# Designing a minibinder against a YkgJ family cysteine cluster protein

A methionine, with its long, flexible, sulfur-containing side chain, sits near the start of a helix in this YkgJ family cysteine cluster protein. That helix, a neighbouring helical region and a short loop form the site addressed by a 65-residue minibinder.

Target sequence: MSLPLLPERTCGGCVECCRVIPLDLPELAKPTGELCGYCVDGAGCSVHAIRPQTCRVWFCLWRAVELSDDWRPDRSGVIVRPDGVENGVITLYVLRRSDFLTGMDFFVTVAGWIAEGIEVALSVPGPVGTYPARAIVTDWLRPAIEDGDPEDFLARVLASLDRLEQHDFQPDGITARYAVA

Starting binder sequence: NRAREVVDRFTLNFLRLVAKRILSIEYDPETGDYRVVVELLDGSTFTYDFPEEALRELIEIMRAK

The two are predicted to dock like this:
């Protein structure tokens, strides 16, 4: 990742990325969606100083962009990730539906990204050990933003999430390898 | 700035639905914007930087409530 981290933005007690990142290490095979054995909700990673390279290069955008503190994933239920930062796509990993998704902070921030020409995707998790579903929603959401219609914006977000949740979830690489054996 | 105007309009229309009262307005001479803190109907607060024209519209919205 090429974005610099903000110095005062530490993960604190948030371990949501430790939940979503699959790990395929000699002594640790952790599927997508399962919390890493070295992490505890509210306490962080017990092996932070020697964490694997996958964990060193992975970070949520909340640590790199001046989003409000409510955007921290353990509070919002949303992980924000730049997918191919050079390609201009921001993916919102909606880990759970919460009041945050109906709030002004979420709506205004996402509307701002789309209005600035940044592509936005939504993602929802499947069962543990499956890849999440993902869809670019920029063109779908844009009319509500341009019309200045936050109720339509919410309806469009919820419709996208409902469709993504009907996805035929596929095993991640780790889970698929063990199933074939 | 087209993107700014779109977001300002979207924000104002959202505040028309959920704003309870303006808590503070503070001018930022470096940007020329006004930082406004608004209390929402659910008791939370929302902070946004408006240019003068959009702030005047917000004041009109709040007067209509």
């Amino acid at each position: 990742m090429s974005l610099p981290l903000l110095p005062e933005r530490t993960c604190g007690g948030c371990v949501e990325c430790c939940r979503v990142i699959p790990l395929d290490l000699p002594e640790l095979a952790k599927p997508t969606g399962e919390l890493c054995g070295y992490c505890v909700d509210g306490a962080g990673c017990s092996v932070h100083a020697i964490r694997p390279q996958t964990c060193r290069v992975w970070f949520c955008l909340w640590r790199a962009v001046e989003l409000s503190d409510d955007w921290r994933p353990d509070r919002s239920g949303v992980i924000v990730r730049p997918d191919g930062v050079e390609n201009g796509v921001i993916t919102l990993y909606v880990l759970r539906r919460s009041d945050f998704l109906t709030g002004m902070d979420f709506f205004v921030t996402v509307a701002g990204w789309i209005a600035e020409g940044i592509e936005v995707a939504l993602s929802v998790p499947g069962p543990v050990g499956t890849y999440p579903a993902r869809a670019i929603v920029t063109d779908w959401l844009r009319p509500a933003i341009e019309d200045g219609d936050p109720e339509d914006f919410l309806a469009r977000v919820l419709a996208s999430l409902d469709r993504l949740e009907q996805h035929d979830f596929q095993p991640d690489g780790i889970t698929a390898r063990y199933a074939v054996a | 700035n087209r993107a700014r105007e779109v977001v300002d309009r979207f924000t104002l229309n959202f505040l028309r639905l959920v704003a309870k009262r303006i808590l503070s307005i503070e001018y930022d001479p470096e940007t020329g914007d006004y930082r406004v803190v608004v209390e929402l109907l659910d008791g939370s607060t929302f902070t946004y930087d408006f240019p003068e024209e959009a702030l005047r519209e917000l004041i009109e919205i709040m007067r209509a409530k």

The binder lays its first helix across the site, with further contacts from its second and third strands. All structures and effects on binding described here are computed predictions, not laboratory measurements. Each mutant is made from, and compared with, the best design so far, called the incumbent.

## Thr11Leu

Replacing Thr11 in the binder's first helix with leucine gives a predicted loss. The threonine packs against target Val108, whereas the mutant cannot be placed on the target with confidence. Leucine is more hydrophobic but also longer, so the space beside Val108 may suit only a compact side chain. Thr11 stays.

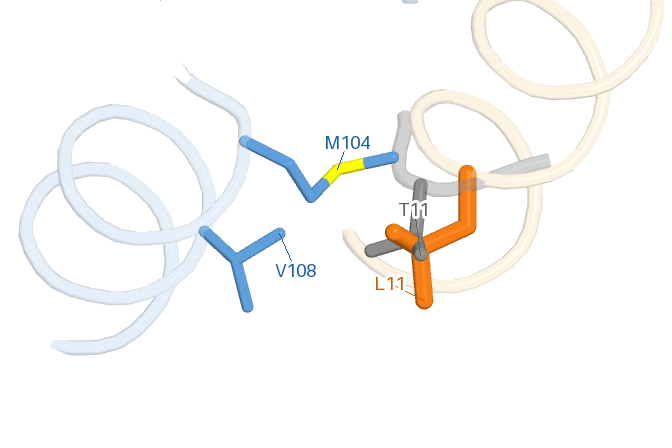
Thr11Leu near target Met104 and Val108, with the old side chain in gray, the new one in orange and target residues in blue. The close-ups each come from a single predicted structure, whose polar contacts are dashed; the text goes by what most predictions agree on, which may be fewer bonds.

## Phe10Leu

The Phe10Leu mutant scores below the incumbent. Binder Phe10, also in the first helix, nestles among target Phe107, Ala111, Ile145, Gly148, Pro150 and Phe153, bridging both sides of the site. With leucine, no reliable binding arrangement emerges. A smaller, branched side chain probably cannot fill this pocket as the flat ring does.

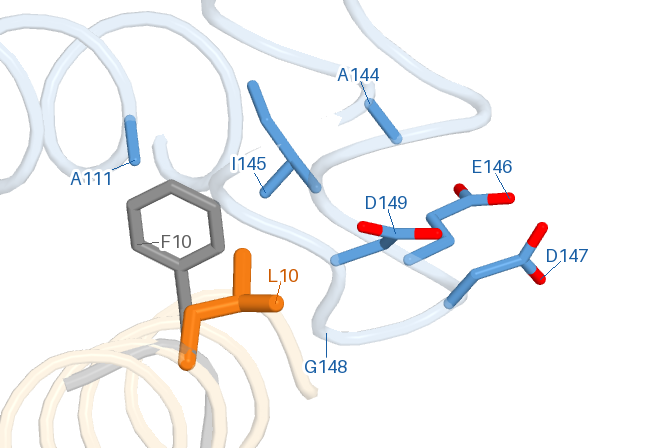
Phe10Leu laid onto the earlier design's pose, near target Ala111, Ile145 and Gly148.

## Phe10Thr

With threonine at position 10, the binder is less likely to bind, by the model. The ring's contacts again give way to an uncertain placement. Threonine is smaller still and brings a hydroxyl into largely nonpolar surroundings, both plausible costs. Phe10 is retained.

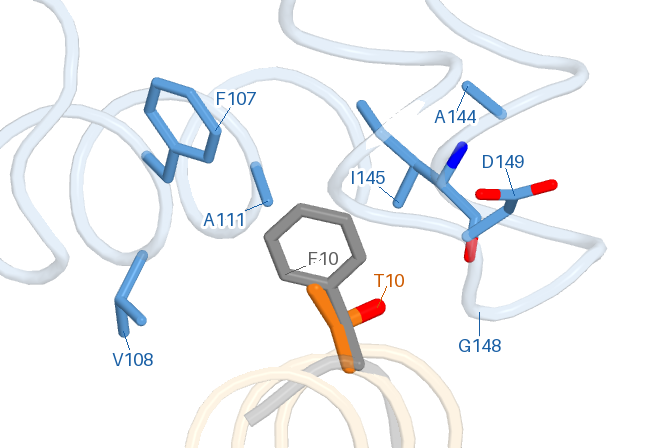
Phe10Thr superimposed on the earlier pose, with target Phe107, Ala111 and Ile145.

## Glu5Arg and Phe14Leu

Together, these two substitutions in the first helix yield a predicted gain. Binder position 5 has no consistent target contact as either glutamate or arginine. Phe14 packs against target Gly103, Met104, Phe107 and Pro150, and Leu14 keeps all but Gly103.

Leucine may fit this hydrophobic patch more comfortably, or the charge reversal may favor approach to a site rich in acidic residues. Neither substitution is tested alone, so the credit cannot be assigned. Both pass into the new incumbent.

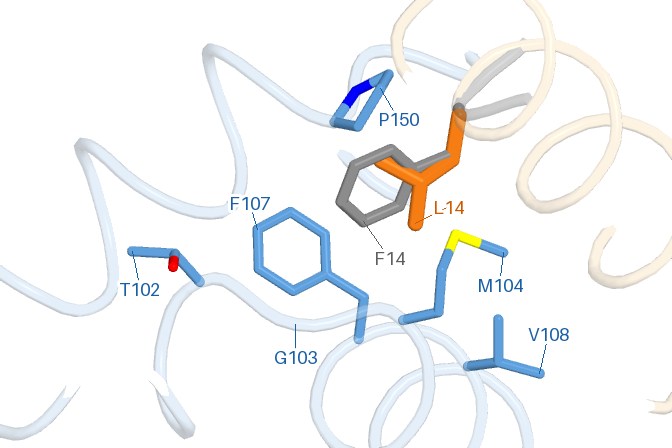
Phe14Leu beside target Gly103, Met104, Phe107 and Pro150.

## Tyr48Arg

Tyr48Arg, in the binder's third strand, scores above the incumbent. Tyrosine rests on target Val108, while arginine only grazes it; elsewhere, binder Val6 gains a contact with target Glu146. These changes do not clearly explain the result, although added positive charge may complement the acidic target. Arg48 is carried forward.

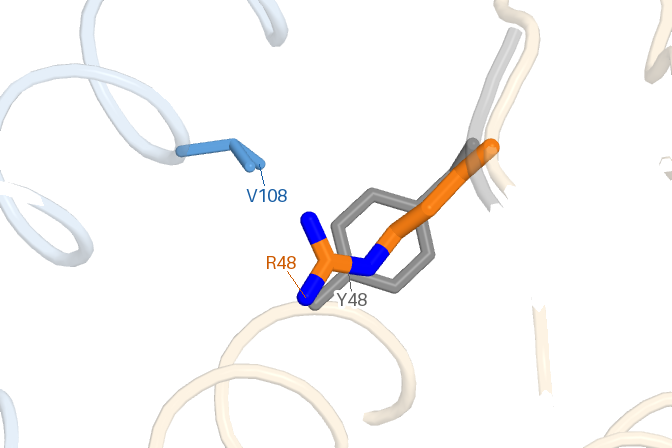
Tyr48Arg next to target Val108.

## Phe10Leu in the Arg48 background

Introduced into the updated binder, Phe10Leu produces a large predicted loss. The incumbent's ring occupies the same pocket as before and also touches target Asp149, but the leucine mutant has no dependable docking position. The substitutions accepted so far apparently do not compensate for removing the ring.

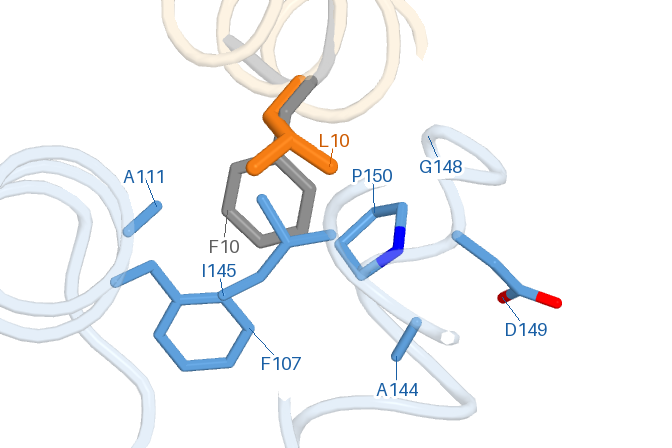
Phe10Leu overlaid on the preceding design's pose, among target Phe107, Ala111, Ile145 and Pro150.

## Ala3Ser and Arg9Tyr

This pair of first-helix substitutions scores about level with the incumbent. Binder Ser3 preserves alanine's packing on target Ala115 and adds a hydrogen bond to that residue's backbone. Binder Arg9 hydrogen-bonds to the backbone of target Glu146 and Asp147, whereas Tyr9 instead lies against Asp147 and Gly148. The effects may cancel, or each may be small. Neither substitution is kept.

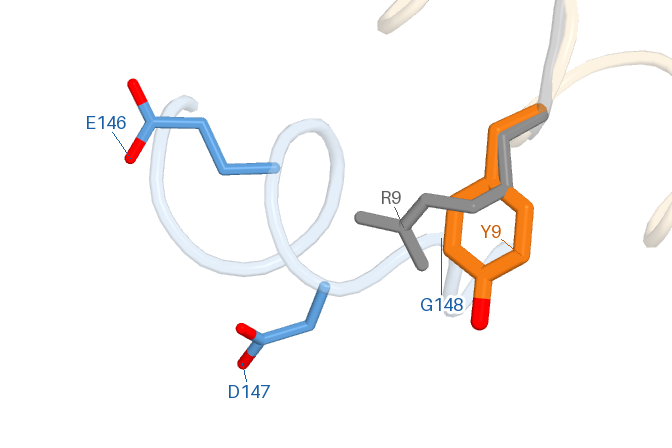
Arg9Tyr alongside target Glu146, Asp147 and Gly148.

## Phe10Gly

The Phe10Gly mutant is far less likely to bind, by the model. Glycine has no side chain to offer the pocket between target Phe107 and Ile145, and no confident complex is obtained. Its flexibility may also weaken the binder's helix, but unfilled space is the likely cost it shares with leucine and threonine.

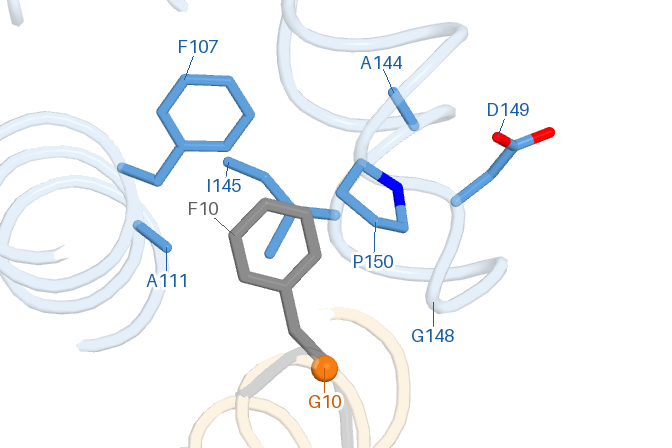
Phe10Gly placed on the earlier pose, near target Phe107, Ala111, Ile145 and Pro150.

## Val18Arg

A predicted gain follows Val18Arg, toward the end of the binder's first helix. Valine packs against target Met104, while arginine reaches the backbone of Thr102 and forms a hydrogen bond. Backbone carbonyls are good partners for arginine's guanidinium group, and the long side chain seems suited to reaching one at the edge of the site. This mutant becomes the incumbent.

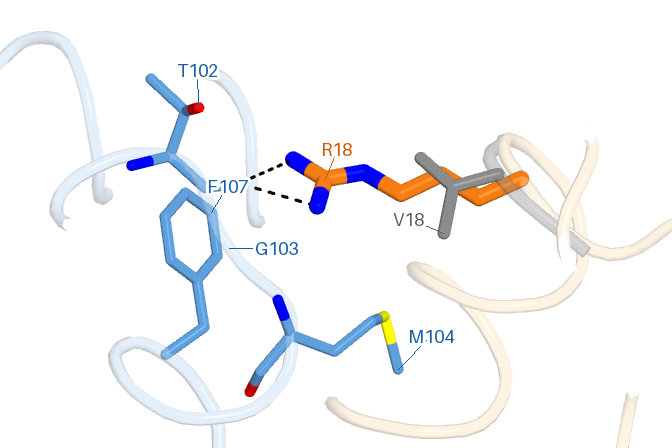
Val18Arg near target Thr102 and Met104.

## Arg18Met

Changing the new arginine to methionine makes the design score below the incumbent. The hydrogen bond to target Thr102 disappears; Met18 packs on target Met104, as does binder Leu40. Since valine and methionine both offer nonpolar contact and both trail arginine, the advantage probably lies in its hydrogen bond or charge rather than length alone. Arg18 stays.

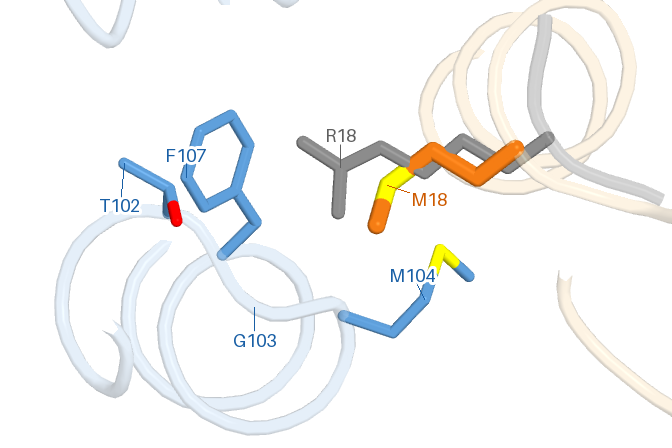
Arg18Met beside target Thr102 and Met104.

## Leu17Arg

Leu17Arg leaves the predicted binding essentially unchanged. Both side chains pack from the binder's first helix against target Glu151, and arginine adds a salt bridge to it. Exposed ion pairs often contribute little because water already solvates both charges well, which may be the case here. The incumbent keeps Leu17.

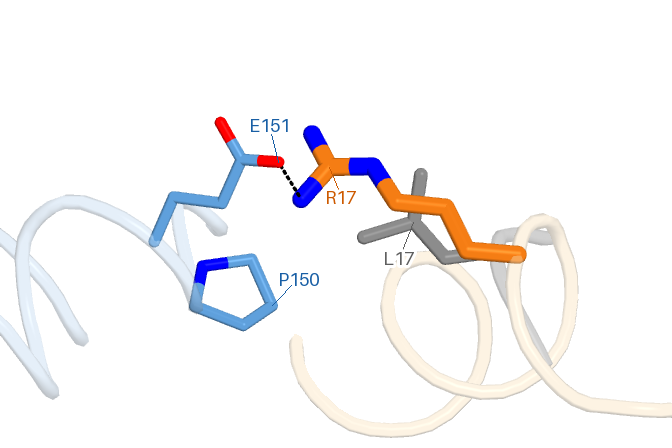
Leu17Arg with target Pro150 and Glu151.

## Ala3Ser

On its own, Ala3Ser is about as likely to bind as the incumbent, by the model. Binder Ala3 now touches target Ala115 and Glu116. Serine retains the first contact, drops the second and again hydrogen-bonds to the Ala115 backbone. This end of the helix appears to accept either small residue, and alanine remains.

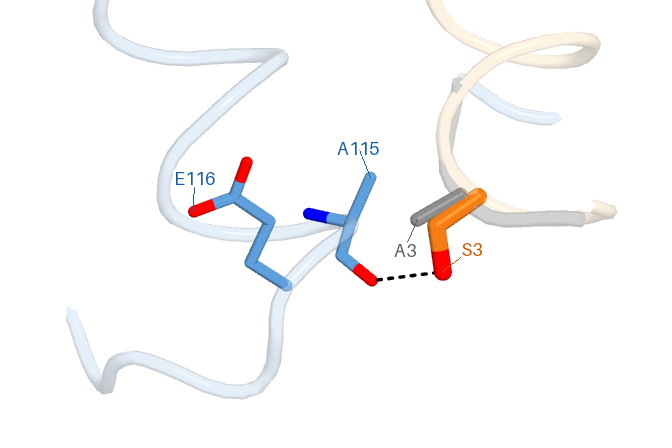
Ala3Ser next to target Ala115 and Glu116.

## Leu40Gly

Leu40Gly, in the binder's second strand, scores above the incumbent. By this stage leucine only brushes target Met104, and glycine does likewise. The differences lie elsewhere: binder Phe46 gains contact with target Asp105, and binder Arg48 settles against target Val108. Meanwhile, binder Arg9 loses its hydrogen bond to the target's Asp147 backbone, and binder Leu15 leaves Met104.

Removing bulk may let the third strand seat more closely, though this mixed exchange does not establish a cause. Gly40 is adopted.

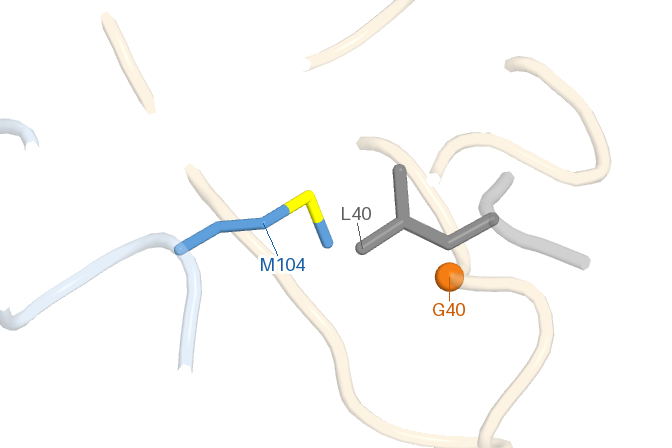
Leu40Gly near target Met104.

## Phe10Leu and Leu17Phe

Combining Phe10Leu with Leu17Phe brings a large predicted loss. In the incumbent, Phe10 fills its pocket and Leu17 lies on target Glu151; the mutant has no trustworthy placement. A ring two helical turns away evidently fails to rescue the design. Phe10Leu alone is unfavorable in earlier backgrounds and could account for the result, so the effect of Phe17 remains unknown. Neither is retained.

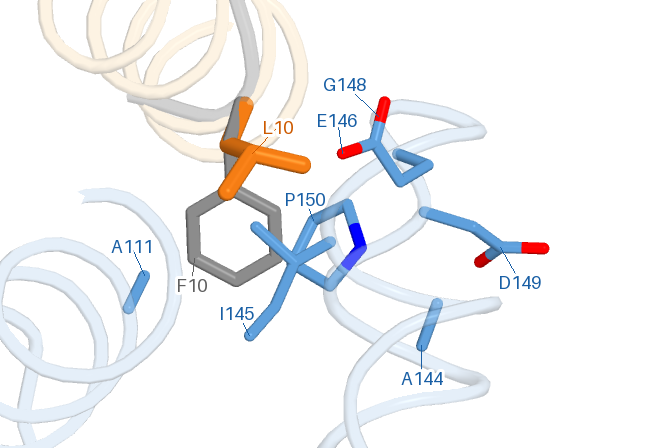
Phe10Leu laid onto the earlier design's pose, near target Ala111, Ile145, Gly148 and Pro150.

## Leu14Lys and Ala19Gly

The Leu14Lys, Ala19Gly mutant scores far below the incumbent. Binder Leu14 packs on target Met104, Phe107 and Pro150, while Ala19, in the loop after the helix, makes no lasting target contact. The model finds no convincing complex for the mutant. Forcing lysine's charge onto a hydrophobic patch is a plausible cause, but glycine could also loosen the end of the helix, and the two effects are not separated. The incumbent stands.

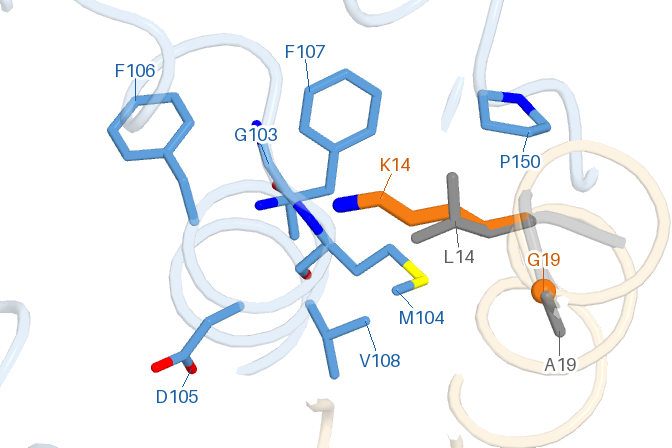
Leu14Lys and Ala19Gly superimposed on the earlier pose, with target Met104, Phe107 and Pro150.

## The final design

The best design carries Glu5Arg, Phe14Leu, Val18Arg, Leu40Gly and Tyr48Arg. It is far more likely to bind than the starting design, by the model, and its interface is predicted with confidence.

Final binder sequence: NRARRVVDRFTLNLLRLRAKRILSIEYDPETGDYRVVVEGLDGSTFTRDFPEEALRELIEIMRAK

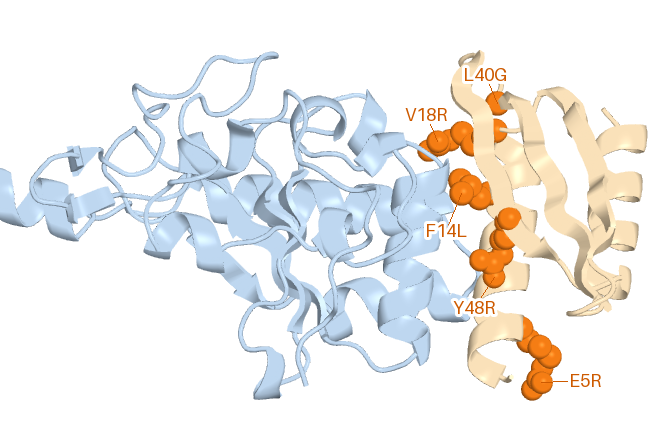
The final complex, with the target in pale blue, the binder in pale orange and side chains that differ from the start as orange spheres.

## What this target wants from a binder

The predictions favor a helix anchored by phenylalanine at position 10, in the pocket lined by target Phe107, Ala111, Ile145, Pro150 and Phe153. Beside it, they favor compact threonine over leucine at 11, against target Val108, and a hydrophobic residue such as leucine at 14, against Met104, Phe107 and Pro150. Binder Val6, Val7 and Phe46 extend the modelled packing, although none is varied here.

Around this core, arginine is preferred at 18, where it reaches the target's Thr102 backbone, and at 48, while glycine outperforms leucine at 40. The final model also has binder Arg2 paired with target Glu146 and binder Asn13 hydrogen-bonded to the Gly148 backbone. Extra polar bonds do not guarantee a predicted gain, as positions 3 and 17 show.

The changes to avoid, by the model, are shrinking the ring at 10, placing leucine at 11, returning 18 to a nonpolar residue and, less certainly, putting a charge at 14.